# Fitting a minibinder around a glutamate on a helix

A glutamate projects from a helix near the start of the target, where it meets a serine, an asparagine and a tyrosine from the starting binder. Further along that helix, and on neighbouring parts of the fold, valines and an isoleucine offer nonpolar surface. The target is a pyridoxamine 5'-phosphate oxidase N-terminal domain-containing protein from Chloroflexota, and the design is a 63-residue minibinder.

Target sequence: MAIEFTDEMRELITSALVDRLFCAVGTASKNGVPNISLKGSVAVYDNETLAYWERVKGSALANVVENPNIVIFYRNPDKRINWRFHGTATVHESGDIWEKVHVITPQGELDRDPELKGVAVLVKVDAITDLGSRVLQSR

Starting binder: GIYFAKIKFKGAEFILIIPSKKNVYARDLKKGTVFKIPVSDVKDDEELEKKVKKELKEYLKKQ

Here is the predicted structure of the unmutated complex.
Amino acid sequence: MAIEFTDEMRELITSALVDRLFCAVGTASKNGVPNISLKGSVAVYDNETLAYWERVKGSALANVVENPNIVIFYRNPDKRINWRFHGTATVHESGDIWEKVHVITPQGELDRDPELKGVAVLVKVDAITDLGSRVLQSR
Amino acid sequence: GIYFAKIKFKGAEFILIIPSKKNVYARDLKKGTVFKIPVSDVKDDEELEKKVKKELKEYLKKQ
Repeated sequence: MAIEFTDEMRELITSALVDRLFCAVGTASKNGVPNISLKGSVAVYDNETLAYWERVKGSALANVVENPNIVIFYRNPDKRINWRFHGTATVHESGDIWEKVHVITPQGELDRDPELKGVAVLVKVDAITDLGSRVLQSR
Repeated sequence: GIYFAKIKFKGAEFILIIPSKKNVYARDLKKGTVFKIPVSDVKDDEELEKKVKKELKEYLKKQ
């Protein structure tokens, strides 16, 4: 089985900025110490990959460097949607991937990083679950 | 898939993000404004381009 975002997934993640919805990003240290961050820049990179611009460089970045396991949580209460995108993070400081994530990153986030010190985080999605942990897609 | 395009229209630059056949999301590169252009009613690429250009024109009038 493969991961292939549905039209609805791509639409709702893409519209999140316009809808004023922020995704939550769950990470953990190599010893399993959890962290939750809100990321206003989560975007669709391709049909199995999400991305976000990491300008703060706090625990979320430190965690994914040593433990690439990550979950991105999209919640839309009006549509009764709760999606968890479970995946594997990679960090990109320059190059084509960095440039593409920079291009698709909302300007409001880039305005908070005027020197472009941020890094691109790609999340290759391995499973998508809903509320109650029902598996919608997995590999 | 999802499609991205960078375009220049009447002196302004935009990123177009096309996640499906339902909407085009336009981001004004200078001002950062993002807005949705519904396109589920268009039947081909020529109508899509015409509708997007019309909406970009209306957006620019309000600036």

All structures and binding effects here are computed, and confirming them would take experiments. Each trial makes one or two substitutions in the parent, the best design so far, and is compared with it.

## The helix around E11

The glutamate is the target's E11. Trial 1 combines I17L and N23F in the binder, where I17, on the second strand, rests against the target's T14, and N23, on the third, hydrogen-bonds to E11. The pair is predicted to bind much more weakly, and the variant cannot be placed reliably. A phenylalanine side chain cannot donate a hydrogen bond to the glutamate, which may explain the loss, though the two effects cannot be separated.

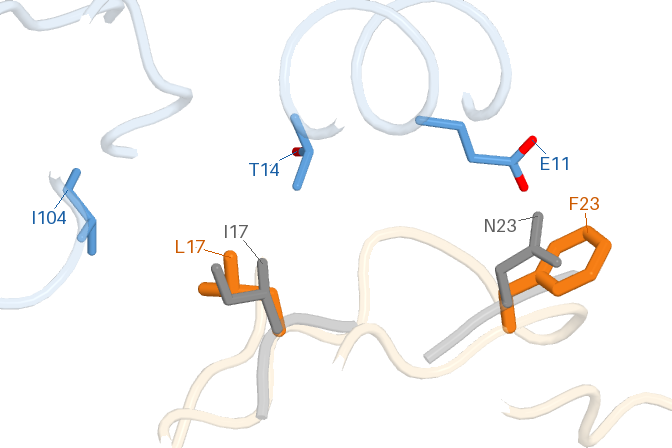
I17L and N23F near target E11, T14 and I104, with old side chains gray, new ones orange and target residues blue, as in all close-ups. The close-ups each come from a single predicted structure, whose polar contacts are dashed; the text follows the consensus of the predictions, so the two can differ.

Trial 2 makes V34L on the binder's fourth strand, where the valine touches the target's V18. The substitution is predicted to be neutral, so the parent stays. Leucine meets the same V18, suggesting that either aliphatic side chain can cover this spot.

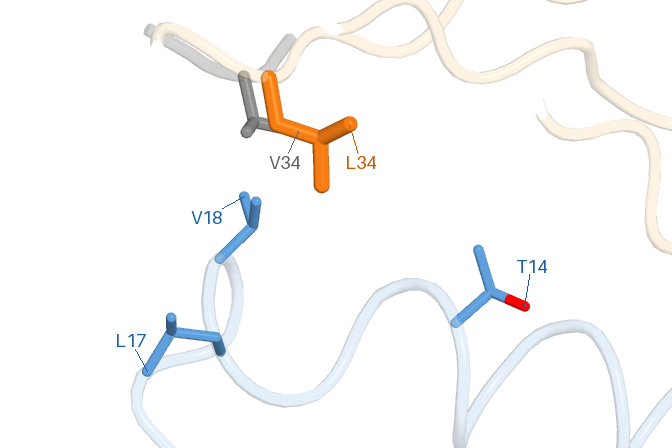
V34L beside target T14, L17 and V18.

The binder's Y25, on the third strand, hydrogen-bonds to E11 and lies against the target's T14 and S15. Trial 3 substitutes Y25T. Predicted binding is far weaker, with no dependable placement of the binder. Threonine keeps a hydroxyl but is probably too short to reach the glutamate or cover the helix as the ring does.

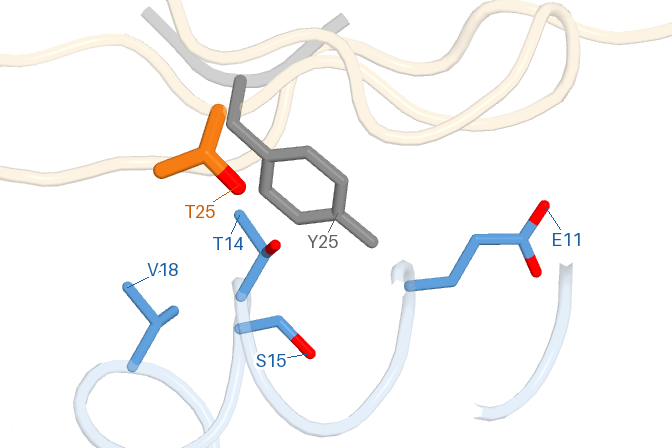
Y25T with target E11, T14, S15 and V18.

Trial 4 tests P19F in a binder loop. The proline nestles against the target's R10, E11 and T14, and its backbone hydrogen-bonds to R10. This is predicted to be strongly deleterious, and the arrangement of the complex becomes uncertain. Phenylalanine may be too bulky here, and it lacks proline's restraint on the backbone.

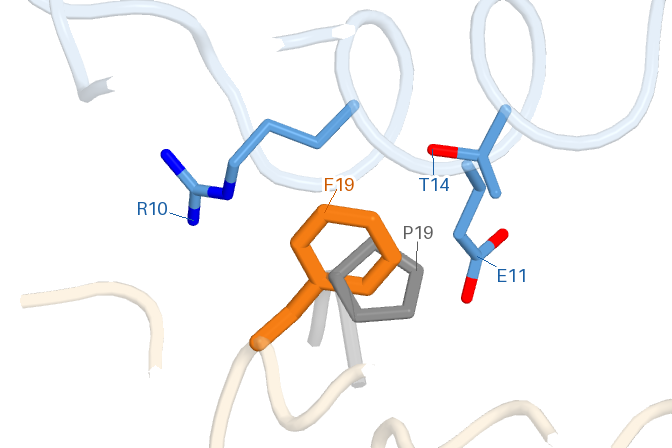
P19F against target R10, E11 and T14.

## The I104 patch and the loop at R10

On the binder's first strand, F4 lies against the target's K100 and I104. Trial 5 replaces it through F4Q. The variant is predicted to bind far more weakly and finds no convincing position. An aromatic ring suits an isoleucine and the hydrocarbon stem of a lysine, while a polar amide is likely a poor cover for either.

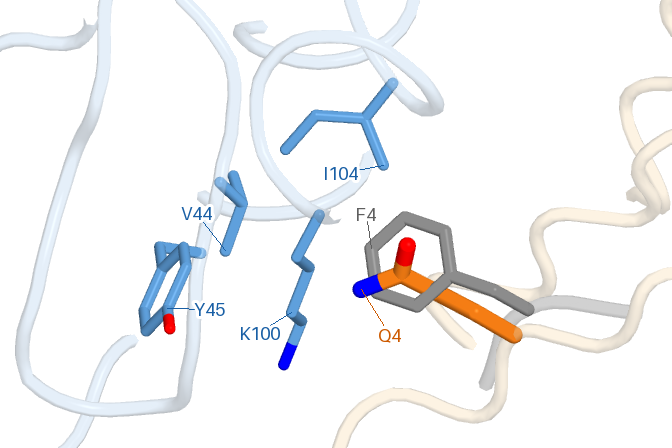
F4Q near target V44, Y45, K100 and I104.

Trial 6 makes P19R, replacing the binder proline that sits against R10, E11 and T14. Predicted binding drops sharply, leaving no trustworthy model of the contacts. Arginine could in principle pair with E11, but it is long, flexible and charged like R10. As with phenylalanine, losing the compact ring may be the underlying problem.

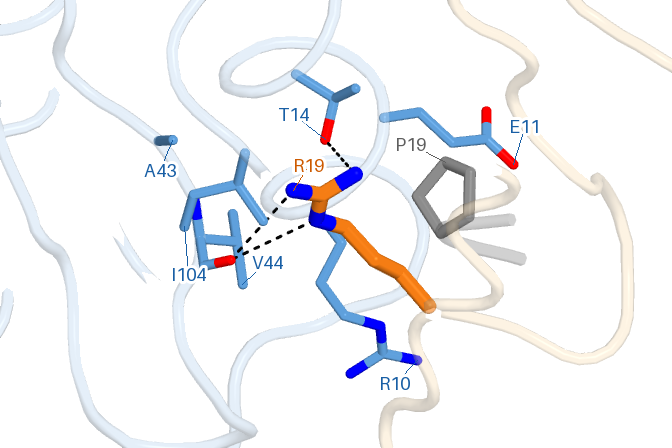
P19R among target R10, E11, T14, A43, V44 and I104.

Trial 7 puts the opposite charge at the same helix contact with P19D. It too is predicted to be strongly deleterious, and the binder's position is unresolved. Aspartate is small and might complement R10, so bulk or positive charge alone cannot explain the results here. Proline's shape and stiffness are a likelier common thread.

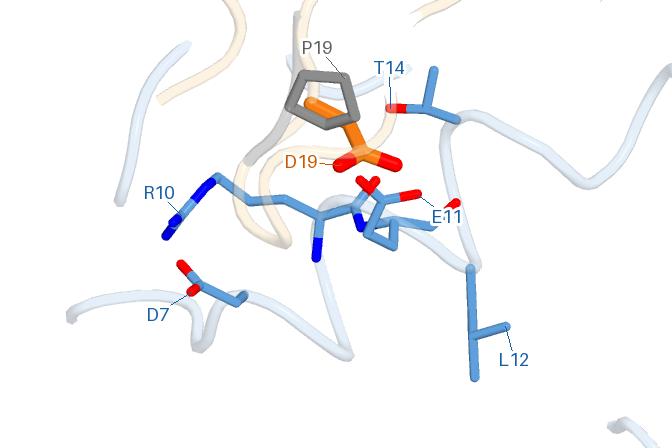
P19D laid onto the parent's pose, with target D7, R10, E11, L12 and T14.

## Around V103 and Q107

Trial 8 makes I15L on the binder's second strand, where the isoleucine touches the target's V103. This variant is predicted to bind more tightly and becomes the parent. Leucine keeps V103 and also reaches I104. Moving the branch one carbon further from the backbone plausibly gives a better fit to this nonpolar patch.

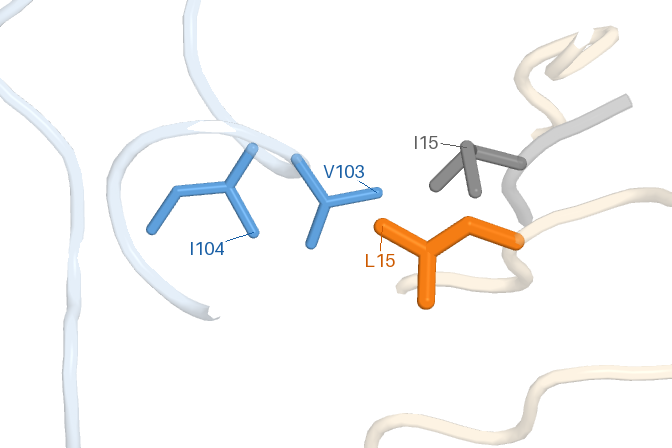
I15L beside target V103 and I104.

The binder's K31, in a loop, only grazes the target's Q107. Trial 9 reverses its charge with K31E. Predicted binding is essentially unchanged, and the lysine stays. Glutamate makes no lasting contact with the target, so charge at this peripheral position seems to matter little.

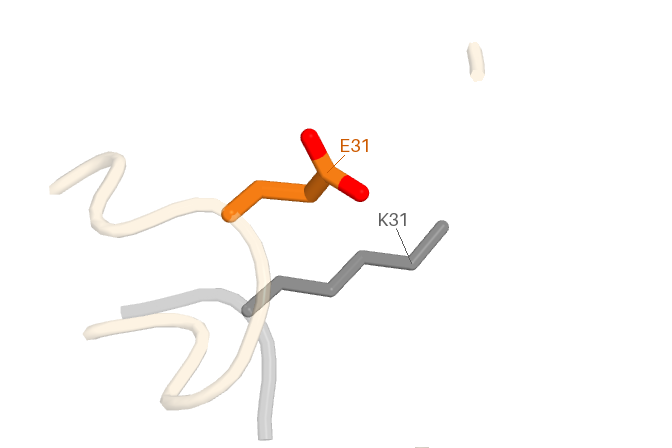
K31E, with no target residue close enough to draw.

## Along the helix and across to V44

In the current parent, the binder's Y25 hydrogen-bonds to E11 and spreads over E11, T14, S15 and V18. Trial 10 introduces Y25D. The variant is predicted to bind much more weakly. The binder adopts a different pose, with the aspartate making no sustained target contact. Like threonine, it probably lacks the reach and surface of tyrosine, and its charge may also repel E11.

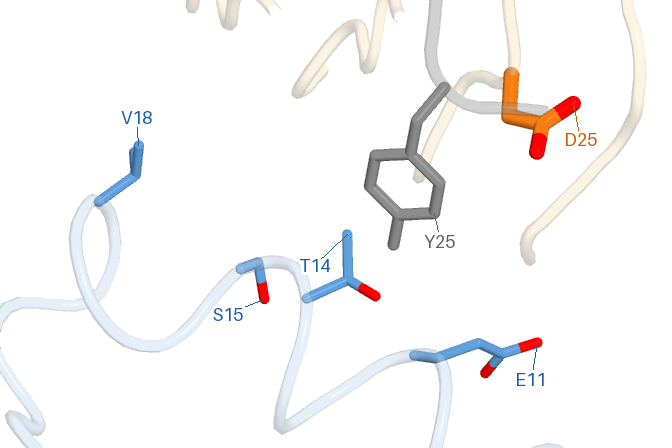
Y25D with target E11, T14, S15 and V18.

Trial 11 pairs I2R with S20H, both in binder loops. I2 touches the target's R10, V44 and D46, while S20 rests against D7 and hydrogen-bonds to E11. Together they are predicted to be highly deleterious, and no reliable complex emerges. Arginine brings charge to a partly nonpolar contact, and histidine may crowd the serine's place. Either or both could be responsible.

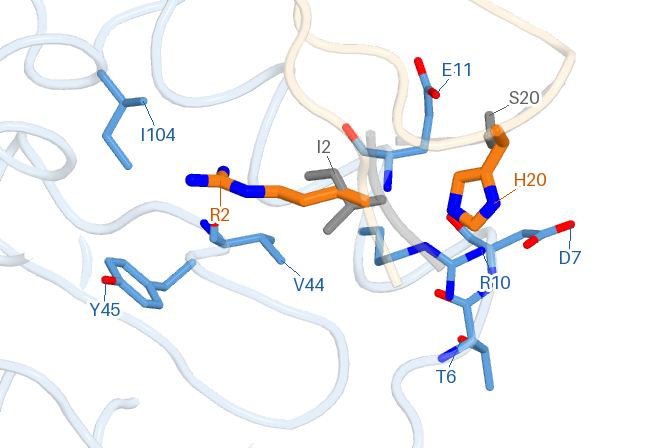
I2R and S20H laid onto the parent's pose, near target T6, D7, R10, E11, V44, Y45 and I104.

Trial 12 tries P19H at the binder's loop contact with R10, E11 and T14. Binding is predicted to be far weaker, and the docking is again uncertain. With nonpolar, positive, negative and polar replacements all faring badly, the likeliest reading is that proline both fits this spot and shapes the loop for its backbone hydrogen bond.

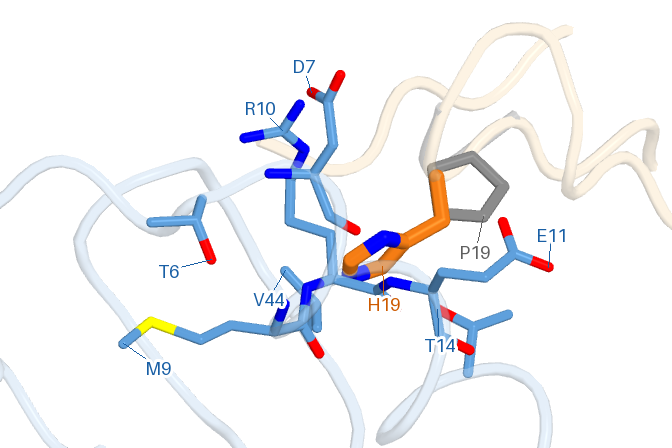
P19H laid onto the parent's pose, with target T6, D7, M9, R10, E11, T14 and V44.

## The binder's first strand and the rim

Trial 13 makes Y3I on the binder's first strand, where the tyrosine has no persistent contact with the target. The substitution is predicted to be beneficial and is carried forward. Isoleucine makes no such contact either, and L15 loses its touch on I104, so the contacts do not explain the gain. Isoleucine's preference for strands might steady the segment bearing I2 and F4.

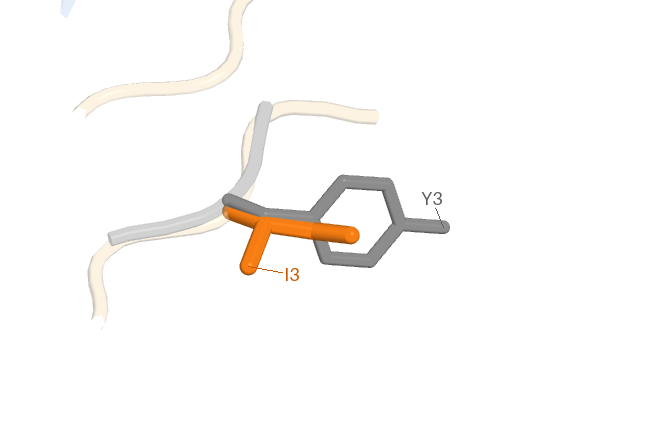
Y3I, with no target residue within drawing range.

Trial 14 combines K6Y on the binder's first strand with P38D on its fourth. Neither original residue engages the target consistently. The variant is predicted to bind more tightly, and both substitutions enter the parent. Y6 brushes V103, D38 has no regular target partner, and the binder's I17 now meets I104. A small adjustment in how the sheet sits could be involved, but neither substitution can be credited alone.

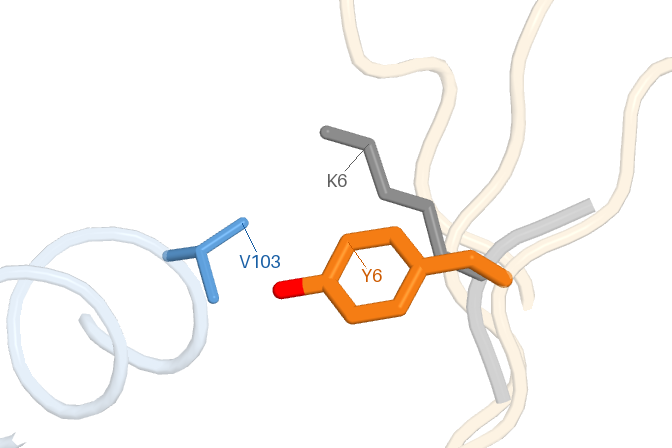
K6Y beside target V103.

## The ends of the interface

Near the binder's N terminus, I2 rests against the target's V44 and D46. Trial 15 substitutes I2M. It is predicted to bind more weakly. Methionine touches R10 and V44 but leaves D46, while the backbone hydrogen bond from the binder's G1 to R10 and the contact of I17 with I104 both disappear. Nonpolar character seems insufficient, and isoleucine's branched shape may help seat the terminus.

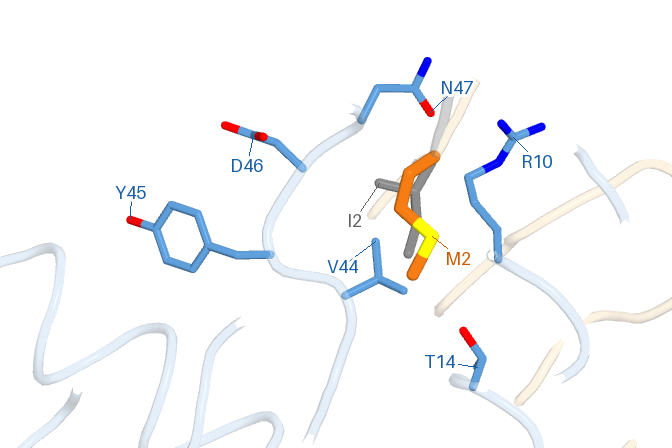
I2M among target R10, T14, V44, Y45, D46 and N47.

Trial 16 makes Y25N, replacing the binder tyrosine that hydrogen-bonds to E11 and covers T14, S15 and V18. A large loss of binding is predicted, with no settled placement on the target. Asparagine is uncharged and can donate hydrogen bonds, yet it fares badly, as threonine and aspartate do. All are short and lack the ring, which points to reach and surface coverage.

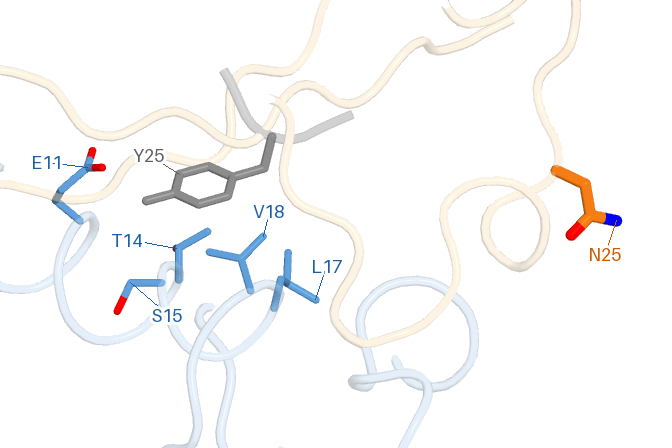
Y25N laid onto the parent's pose, with target E11, T14, S15, L17 and V18.

Trial 17 tests Y6A, trimming the binder side chain that skims V103. The effect is predicted to be neutral, and the parent keeps Y6. Alanine has no stable target contact, so the ring appears dispensable. The gain in trial 14 may instead come from removing the lysine, from P38D, or from both.

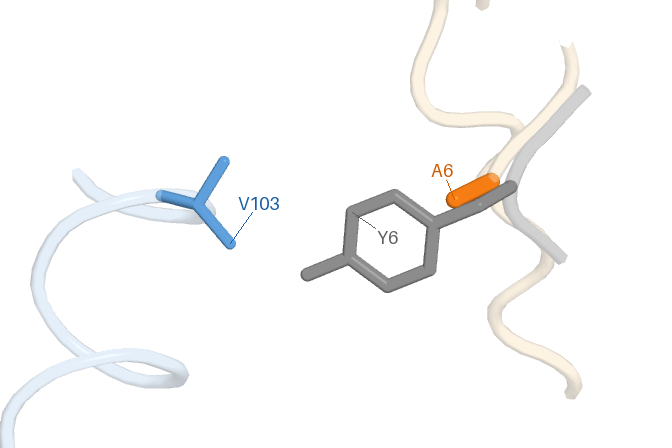
Y6A near target V103.

Trial 18 makes I2K at the binder's contact with V44 and D46. The variant is predicted to bind much more weakly. Lysine forms no lasting contact, even with the acidic D46. The binder's I3 now meets D46, F4 meets V44 and L15 meets I104, while G1 loses its hydrogen bond to R10, I17 leaves I104 and N23 no longer lies against E11. As with methionine, a flexible, unbranched chain seems unable to hold the terminus in place.

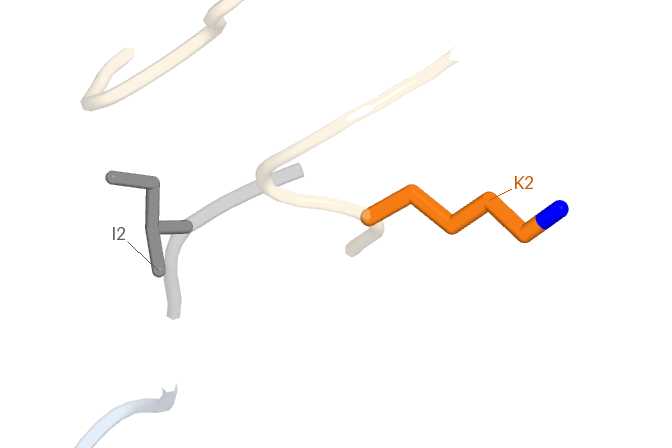
I2K with the parent laid onto the new pose, and no target residue close enough to draw.

## What the target wants

The best design is the one from trial 14, carrying Y3I, K6Y, I15L and P38D. It is predicted to bind far more tightly than the starting design, and its interface is modelled with confidence.

Final binder: GIIFAYIKFKGAEFLLIIPSKKNVYARDLKKGTVFKIDVSDVKDDEELEKKVKKELKEYLKKQ

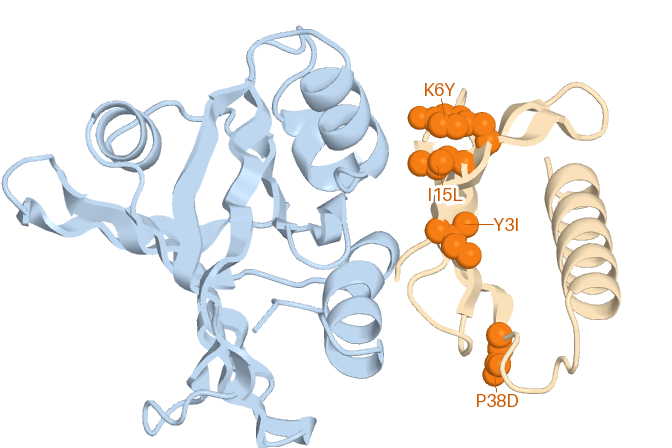
The final complex, with the target pale blue, the binder pale orange and side chains that differ from the start shown as orange spheres.

Along the target helix bearing E11, the predictions favor proline at binder position 19, against R10, E11 and T14, and tyrosine at 25, reaching E11 while covering T14, S15 and V18. The binder's S20 and N23 also hydrogen-bond to E11, though each is tested only in a pair. Valine or leucine serves at 34, against V18.

Across the rest of the site, they favor well-shaped nonpolar side chains on the binder: isoleucine at 2 against V44 and D46, phenylalanine at 4 against Y45, K100 and I104, and leucine at 15 against V103. In the final model, the binder's I17 also meets I104, and its untested R27 hydrogen-bonds to Q107 and the backbone of V103 and T105. Isoleucine is preferred to tyrosine at 3 despite making no direct contact, while positions 6 and 31 show some tolerance.

The predictions argue against replacing P19, putting short polar residues at 25, trading F4 for a polar amide, or placing long, flexible chains at 2. A nearby opposite charge on the target is, on this evidence, a poor reason to give up a side chain that already fits.